The target was a mobilization protein from Cyanophyceae.

Target sequence: MSISRPKRIVVYVSEAEAKAIKQAAKPTKSASFLRRLGLCPPPVLVSHRDLYSHLSRLNKALADLGERYAATAPDSLLQDLRELHQSNLEIQRTLTPVIQGEDNYDHQDG

Starting antibody Fv, numbered sequentially along each chain: VH: QVQLQESGPGLVKPSETLSLTCTVSGFSISNYNGHWVRQAPGKGLEWLGVIDKKGSTYYNTPFTSRLTISVDTSKNQFSLKLSSVTAADTAVYYCARGDHITLDHWGQGTLVTVSS VL: EIVLTQSPDFQSVTPKEKVTITCRASQSVVWYLHWYQQKPDQSPKLLIKHAKRLESGIPSRFSGSGSGTDFTLTINSLEAEDAATYYCQQHFSGPLTFGQGTKLEIK

Predicted structure:
Amino acid sequence: MSISRPKRIVVYVSEAEAKAIKQAAKPTKSASFLRRLGLCPPPVLVSHRDLYSHLSRLNKALADLGERYAATAPDSLLQDLRELHQSNLEIQRTLTPVIQGEDNYDHQDG
Amino acid sequence: QVQLQESGPGLVKPSETLSLTCTVSGFSISNYNGHWVRQAPGKGLEWLGVIDKKGSTYYNTPFTSRLTISVDTSKNQFSLKLSSVTAADTAVYYCARGDHITLDHWGQGTLVTVSS
Amino acid sequence: EIVLTQSPDFQSVTPKEKVTITCRASQSVVWYLHWYQQKPDQSPKLLIKHAKRLESGIPSRFSGSGSGTDFTLTINSLEAEDAATYYCQQHFSGPLTFGQGTKLEIK
């Protein structure tokens, strides 16, 4: 059973924006893609900035844990703690340009 | 006893390839990481790179285009090739074993001189 | 790249004295800081791993302390055989790096 969609929303975009939206929508139609994004429930209320902060706290906990046991822990455990710490730092590196882009975009719209 | 021994030519001409082999005994190289470190005369230690027990290699940034580290587990050996050498590559070259964290056993070192 | 800066570069010392060598990292290496001893014409030898853990077979007069960016190697009662160059090394982040070395000589 098909859903009736008698209402229209018009969005004016630049040629560059149209190309970017079309590319992002593939393999679906741009209209379906935009409708899906607009109707999608907001994600869990954890901003990129909040995620960055949680990772910082986790890395401090990993450092404190390792320091507490540095004299007695197996070398393999200390290596695992290092790898976890480095993995979290890499996630933070990928978040930095996203956070900066969000800040720049918000200022432009203001 | 755990031992590492470097071998290879002590003299290499500029622009040629420096090639060294580390032969290990008292352990299997397949269970450890193989490191290369060098020391120019009168200078400090410089880490060159590592081949890990999975066969992945990681090189210090200045050497990424010139350095190749390889392993032959059947001979219990790992090797260094440094291409396009200059006088600045004159150093004592050490092989060492370790994990990702420490270098717990070292070879005696071999001097390689780059000279016409 | 994490730069390790040792102090002093050189020290002339009397046997039986307490000797302190410092290593400062350009950014935190947490506890992933290790100490090596290199005697003249010999290869380096691991002394201390993870800032504080003495390697097996190393005399108890050697000890290490510190975390984060500031680390110290201590020799509580210097012996003549301790004349050597000492290096700190990190492998927390980026390429493995060494400090520039601290040379100890006997007066």

All structures and binding effects described here were predicted, and none was measured.

## Variant 1

The light chain (L:) received arginine in place of L:Trp31 and tyrosine in place of L:Gly94. The tryptophan had rested against target Gly66, Glu67, Leu78 and Leu81, while the glycine had no consistent contact.

With both mutations installed, the antibody was predicted to be a superior binder, and it became the parent sequence for further mutation. L:Arg31 touched target Ala70 and formed a salt bridge with Glu67, while L:Tyr94 found no lasting partner. The charge pairing may have helped, but neither mutation was tested alone.

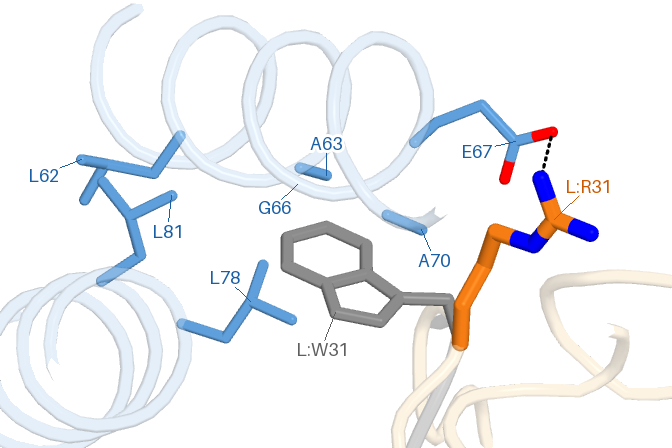
Arginine (orange) in place of L:Trp31 (gray), with target residues including Glu67, Ala70 and Leu78 in blue. Each close-up shows one of several predicted models, with close polar atoms joined by dashes; the text follows the consensus of the predictions, so the two can differ.

## Variant 2

Glutamate went in place of L:Ser93, which had only grazed target Arg82 and Gln86.

Under this mutation, the computed affinity hardly moved, and the parent sequence was kept. L:Glu93 formed a salt bridge with target Arg93, but the bridge between L:Arg31 and target Glu67 disappeared, perhaps cancelling the gain.

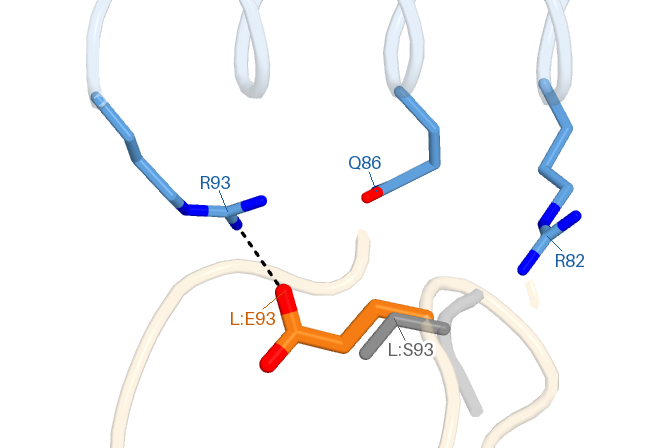
Glutamate in place of L:Ser93, with target Arg82, Gln86 and Arg93.

## Variant 3

Phenylalanine went in place of both H:His100, on the heavy chain (H:), and L:Arg31, with threonine in place of L:Ala51. The histidine had touched target Asp75, Ser76 and Gln79, hydrogen bonding to the last. The arginine had engaged target Glu67 and Ala70, and the alanine had no regular partner.

This complex was predicted to hold together more tightly, and the variant became the parent sequence. H:Phe100 kept the same neighbors without the hydrogen bond. L:Phe31 gave up the salt bridge but covered target Gly66, Glu67, Ala70 and Leu78, while L:Thr51 made no consistent contact. Broader nonpolar packing was a plausible reason, though no single mutation could be credited.

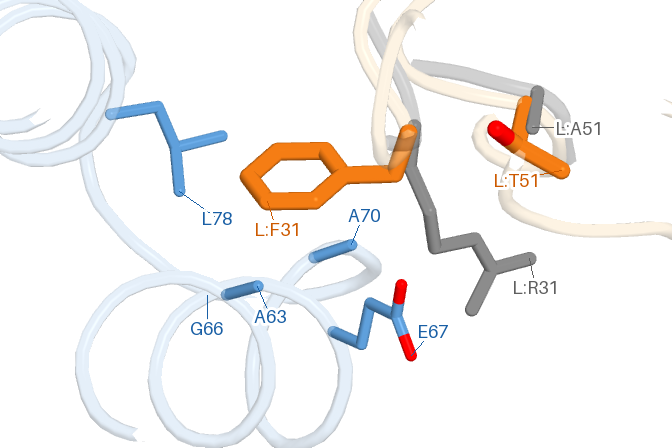
Phenylalanine in place of L:Arg31 and threonine in place of L:Ala51, with target Gly66, Glu67, Ala70 and Leu78.

## Variant 4

Phenylalanine went in place of L:Tyr32 and tyrosine in place of L:His91. L:Tyr32 had hydrogen bonded to the target backbone at Leu78 and Arg82, and the backbone of L:His91 had bonded to target Arg82.

When the pair was modeled, the complex was greatly destabilized, so the parent sequence stayed. L:Phe32 still leaned on target Arg82 but lacked the hydroxyl needed for the backbone bonds, and L:Tyr91 only brushed that arginine. Losing hydrogen bonds at either position could have been costly.

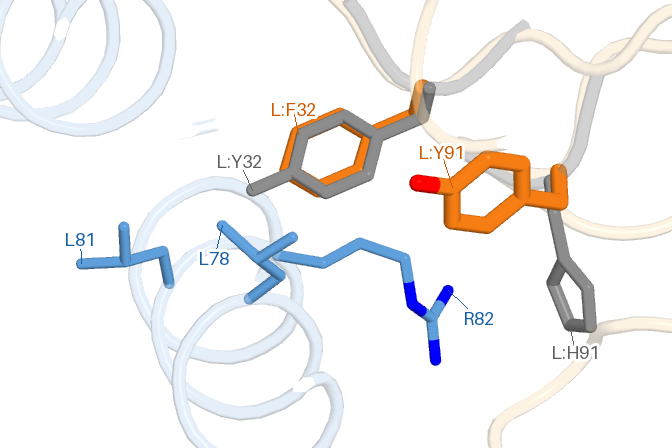
Phenylalanine in place of L:Tyr32 and tyrosine in place of L:His91, with target Leu78, Leu81 and Arg82.

## Variant 5

This variant had leucine in place of L:Phe31, aspartate in place of L:His50 and threonine in place of L:Ser93. The phenylalanine had covered target Gly66, Glu67, Ala70 and Leu78. The histidine had touched target Leu78 and hydrogen bonded to Asp75, and the serine had skimmed target Arg82 and Gln86.

With these installed, the antibody was expected to be an inferior binder and was set aside. L:Leu31 reached only target Gly66 and Glu67, and L:Thr93 remained peripheral. L:Asp50 put a negative charge beside target Asp75, so repulsion probably contributed, alongside lost heavy-chain packing.

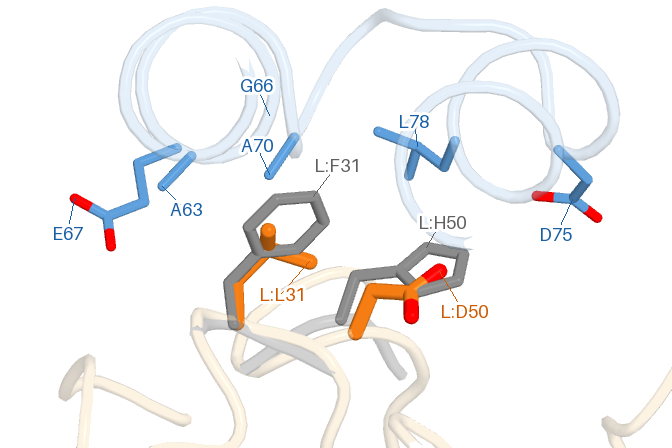
Leucine in place of L:Phe31 and aspartate in place of L:His50, with target Gly66, Glu67, Asp75 and Leu78.

## Variant 6

Histidine returned in place of H:Phe100, which had lain against target Asp75, Ser76 and Gln79.

Under this reversion, the predicted affinity moved upward, giving a new parent sequence. The histidine touched the same residues, so contacts did not explain the gain, although a polar ring may have suited this polar patch. The result suggested that variant 3 owed its advantage to the light chain.

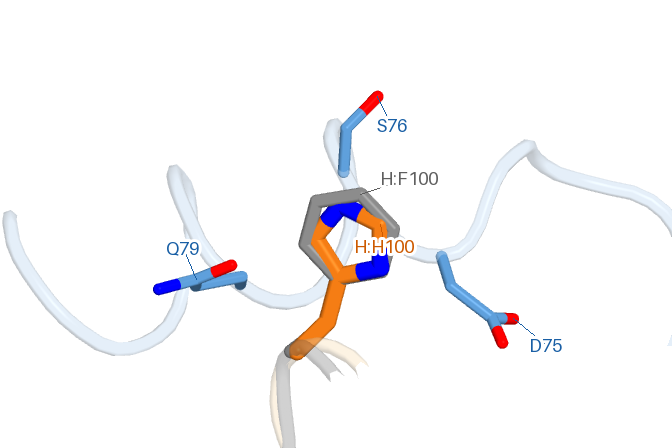
Histidine in place of H:Phe100, with target Asp75, Ser76 and Gln79.

## Variant 7

Glutamine was tried in place of H:His100, whose ring had spanned target Asp75, Ser76 and Gln79.

The variant was computed to bind less tightly than the parent sequence, which was retained. H:Gln100 touched only target Asp75. Polarity alone seemed insufficient, perhaps because a flexible side chain covered the patch less well than a flat ring.

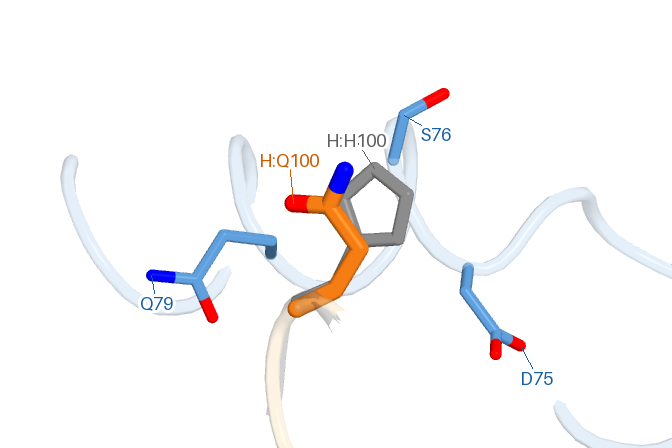
Glutamine in place of H:His100, with target Asp75, Ser76 and Gln79.

## Variant 8

Arginine went in place of L:His50, histidine in place of L:Arg53 and leucine in place of L:Phe92. L:His50 had engaged target Asp75 and Leu78. L:Arg53 had formed a salt bridge with target Asp75 and hydrogen bonds to the loop backbone at Ala70, Ala71 and Ala73. The L:Phe92 ring had rested on target His85, Gln86 and Leu89.

When these were modeled, the complex was strongly destabilized, and none was kept. The antibody shifted on the target, with L:Arg50 meeting target Ala70 and L:His53 bonding to target Glu67. L:Leu92 preserved its backbone bonds to target Arg82 and Gln86 but lost His85 and Leu89. Disrupting separate anchors together probably accounted for the drop.

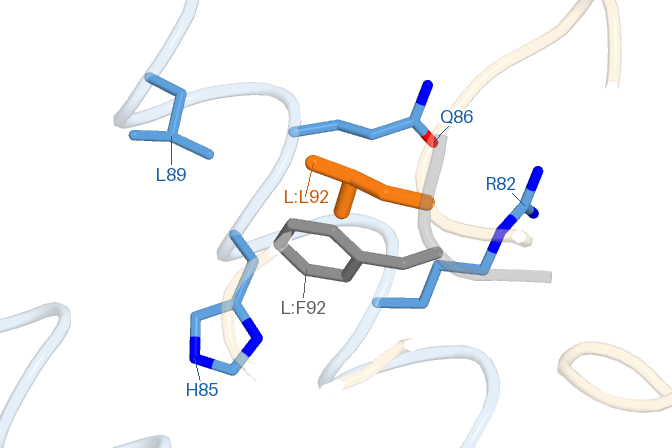
Leucine in place of L:Phe92, with target Arg82, His85, Gln86 and Leu89.

## Variant 9

Leucine went in place of H:Ile101 and lysine in place of L:His50. Both old residues had touched target Leu78, with the isoleucine also reaching Gln79 and the histidine bonding to Asp75.

With this pair installed, the antibody was predicted to be a far inferior binder, leaving the parent sequence unchanged. It could not be placed reliably on the target, so there were no trustworthy contacts to explain the loss.

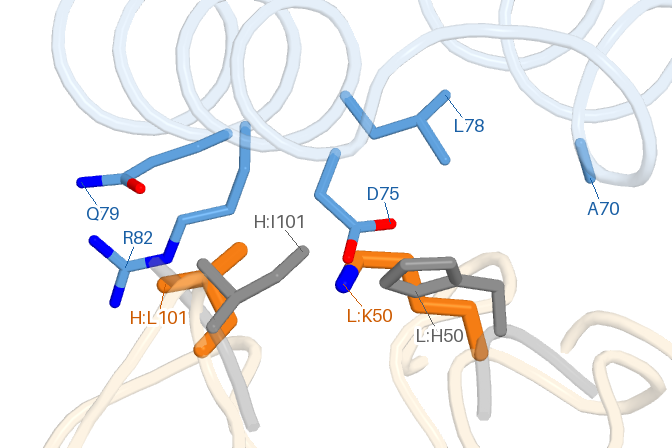
Leucine in place of H:Ile101 and lysine in place of L:His50, with target Asp75, Leu78 and Gln79.

## Variant 10

Leucine went in place of L:Arg53, which had paired with target Asp75 and bonded to the backbone of Ala70, Ala71 and Ala73.

Under this mutation, the modeled affinity moved downward, and the arginine was kept. L:Leu53 merely touched target Ala71. Arginine's guanidinium group can balance a carboxylate while donating hydrogen bonds to backbone carbonyls, and leucine's inability to do either was the likely cause.

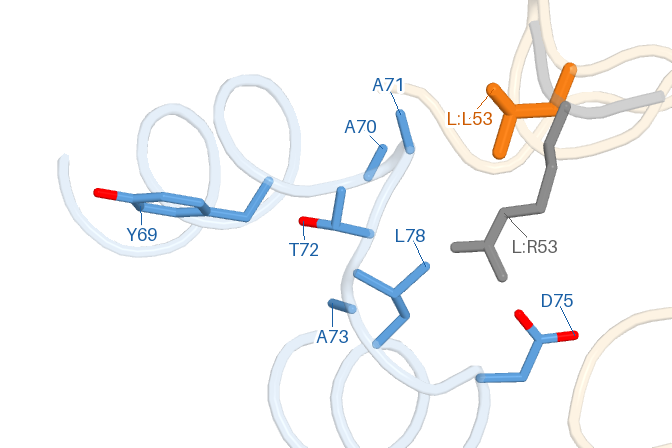
Leucine in place of L:Arg53, with target Ala70, Ala71, Ala73 and Asp75.

## Variant 11

Valine went in place of L:Phe31, whose ring had extended across target Gly66, Glu67, Ala70 and Leu78.

The variant was predicted to bind more tightly than the parent sequence and replaced it. L:Val31 lost target Leu78 but kept the other partners. Meanwhile, L:Tyr32 settled against target Leu78, and framework residue L:Ser67 met target Glu67. The smaller side chain may have let its neighbors approach the helices more closely.

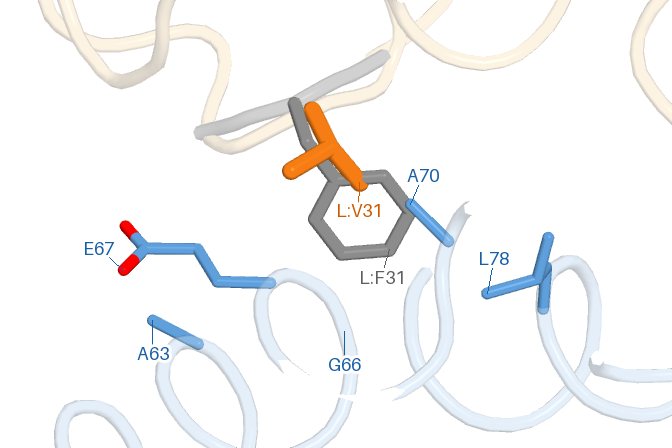
Valine in place of L:Phe31, with target Gly66, Glu67, Ala70 and Leu78.

## Variant 12

Isoleucine went in place of L:Val31, which had sat against target Gly66, Glu67 and Ala70.

When this was modeled, the complex was essentially unaffected, and valine stayed. L:Ile31 met the same residues, suggesting that the shared beta-branched shape sufficed and the extra carbon added little.

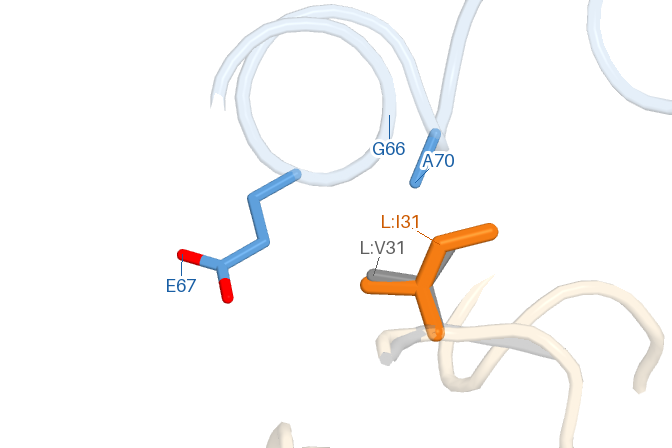
Isoleucine in place of L:Val31, with target Gly66, Glu67 and Ala70.

## Variant 13

This variant carried phenylalanine in place of L:Val30, histidine in place of L:Phe92 and aspartate in place of L:Ser93. On the target, the valine had touched Ala63, the phenylalanine had covered His85, Gln86 and Leu89, and the serine had grazed Arg82 and Gln86.

With these installed, the antibody was computed to be a much poorer binder and was dropped. L:Phe30 added target His85, and L:Asp93 met target Gln86. L:His92 kept its backbone bonds and gained a hydrogen bond to target Gln86, but lost the ring packing. That loss echoed variant 8 and may have mattered, although neither variant isolated it.

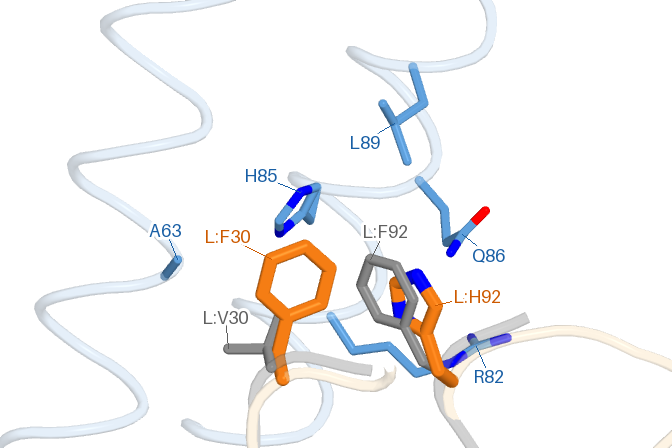
Histidine in place of L:Phe92 and phenylalanine in place of L:Val30, with target Ala63, His85, Gln86 and Leu89.

## Variant 14

Tyrosine went in place of H:His100, the neighbor of target Asp75, Ser76 and Gln79.

The variant was expected to bind about as tightly as the parent sequence, which remained. L:Tyr100's counterpart was not involved; H:Tyr100 covered the same patch as histidine. Since phenylalanine and glutamine had both fared worse than histidine, this position appeared to prefer a ring with some polarity.

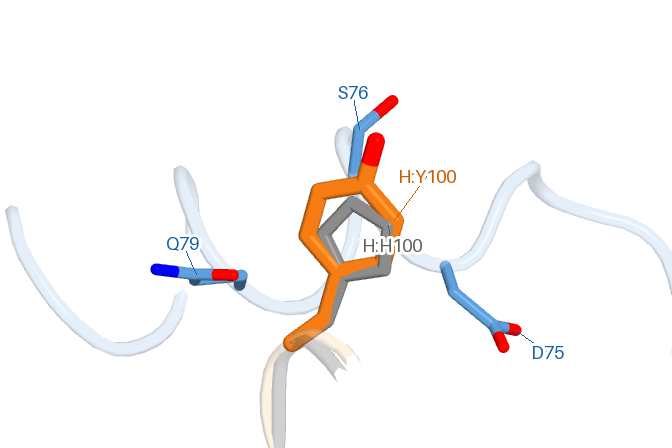
Tyrosine in place of H:His100, with target Asp75, Ser76 and Gln79.

## Variant 15

Proline went in place of H:Ile101, which had pressed against target Leu78 and Gln79.

When proline was modeled, the complex was destabilized, and isoleucine was retained. H:Pro101 made only glancing contact with target Gln79. Its compact ring probably lacked the reach for that target's Leu78 and may also have constrained the antibody loop.

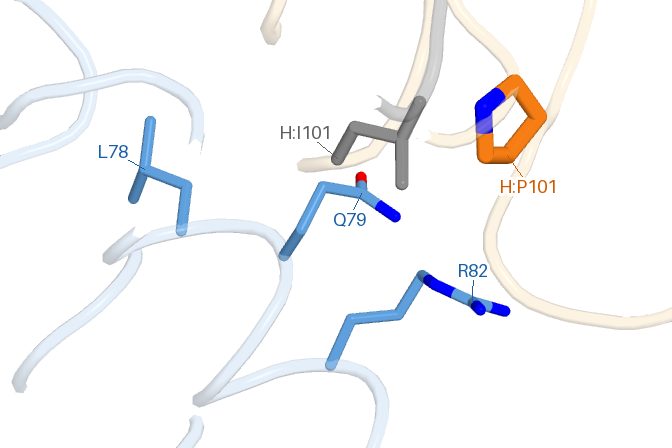
Proline in place of H:Ile101, with target Leu78, Gln79 and Arg82.

## Variant 16

Asparagine went in place of H:His100, methionine in place of L:Tyr32 and glutamine in place of L:Tyr94. The histidine had covered target Asp75, Ser76 and Gln79. L:Tyr32 had lain against target Leu78 and Arg82 and bonded to their backbone, while L:Tyr94 had scarcely reached that arginine.

Under these mutations, the predicted affinity fell sharply, and the parent sequence stood. H:Asn100 kept only target Gln79, L:Met32 touched target Leu78 without hydrogen bonding, and L:Gln94 stayed marginal. As in variant 4, losing the L:Tyr32 hydroxyl was a plausible but unisolated cause.

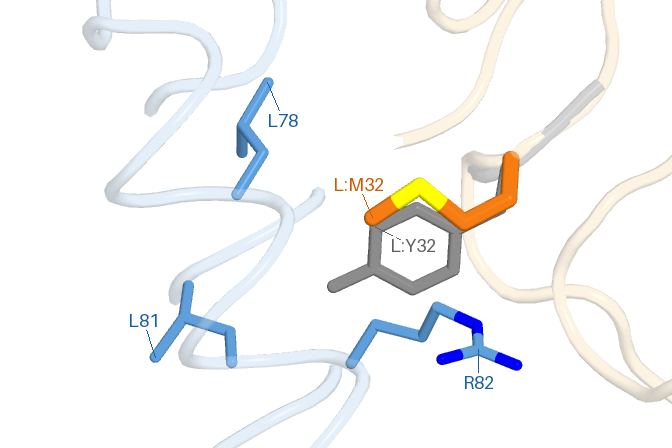
Methionine in place of L:Tyr32, with target Leu78, Leu81 and Arg82.

## What the predictions favored

Variant 11 was the best design overall: VH: QVQLQESGPGLVKPSETLSLTCTVSGFSISNYNGHWVRQAPGKGLEWLGVIDKKGSTYYNTPFTSRLTISVDTSKNQFSLKLSSVTAADTAVYYCARGDHITLDHWGQGTLVTVSS VL: EIVLTQSPDFQSVTPKEKVTITCRASQSVVVYLHWYQQKPDQSPKLLIKHTKRLESGIPSRFSGSGSGTDFTLTINSLEAEDAATYYCQQHFSYPLTFGQGTKLEIK

It differed from the start by L:Val31, L:Thr51 and L:Tyr94, of which only the valine was tested alone. It was predicted to bind far better than the starting antibody, with moderate confidence in the modeled interface.

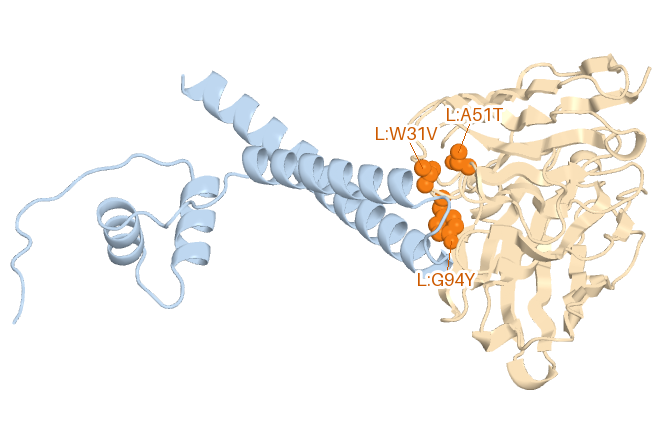
The final complex, with the target pale blue, the binder pale orange and side chains that differ from the start as orange spheres.

The predictions favored a binder that combined polar anchors with close packing. Around target Asp75, they favored arginine at L:53, which also held the adjoining loop backbone, supported by L:Lys49 and L:His50. Along the target helix from Leu78 to Leu89, the best designs retained the hydroxyl of L:Tyr32, the backbone bond of L:His91 and the nonpolar ring of L:Phe92, though that evidence came from combined mutations. Single mutations pointed to a compact, beta-branched side chain at L:31, a polar ring at H:100 and the hydrophobic reach of isoleucine at H:101.

The predictions argued against leucine at L:53, proline at H:101, glutamine or phenylalanine at H:100, and phenylalanine's bulk at L:31. More tentatively, they disfavored replacing L:Tyr32 or L:Phe92, or putting aspartate, lysine or arginine at L:50.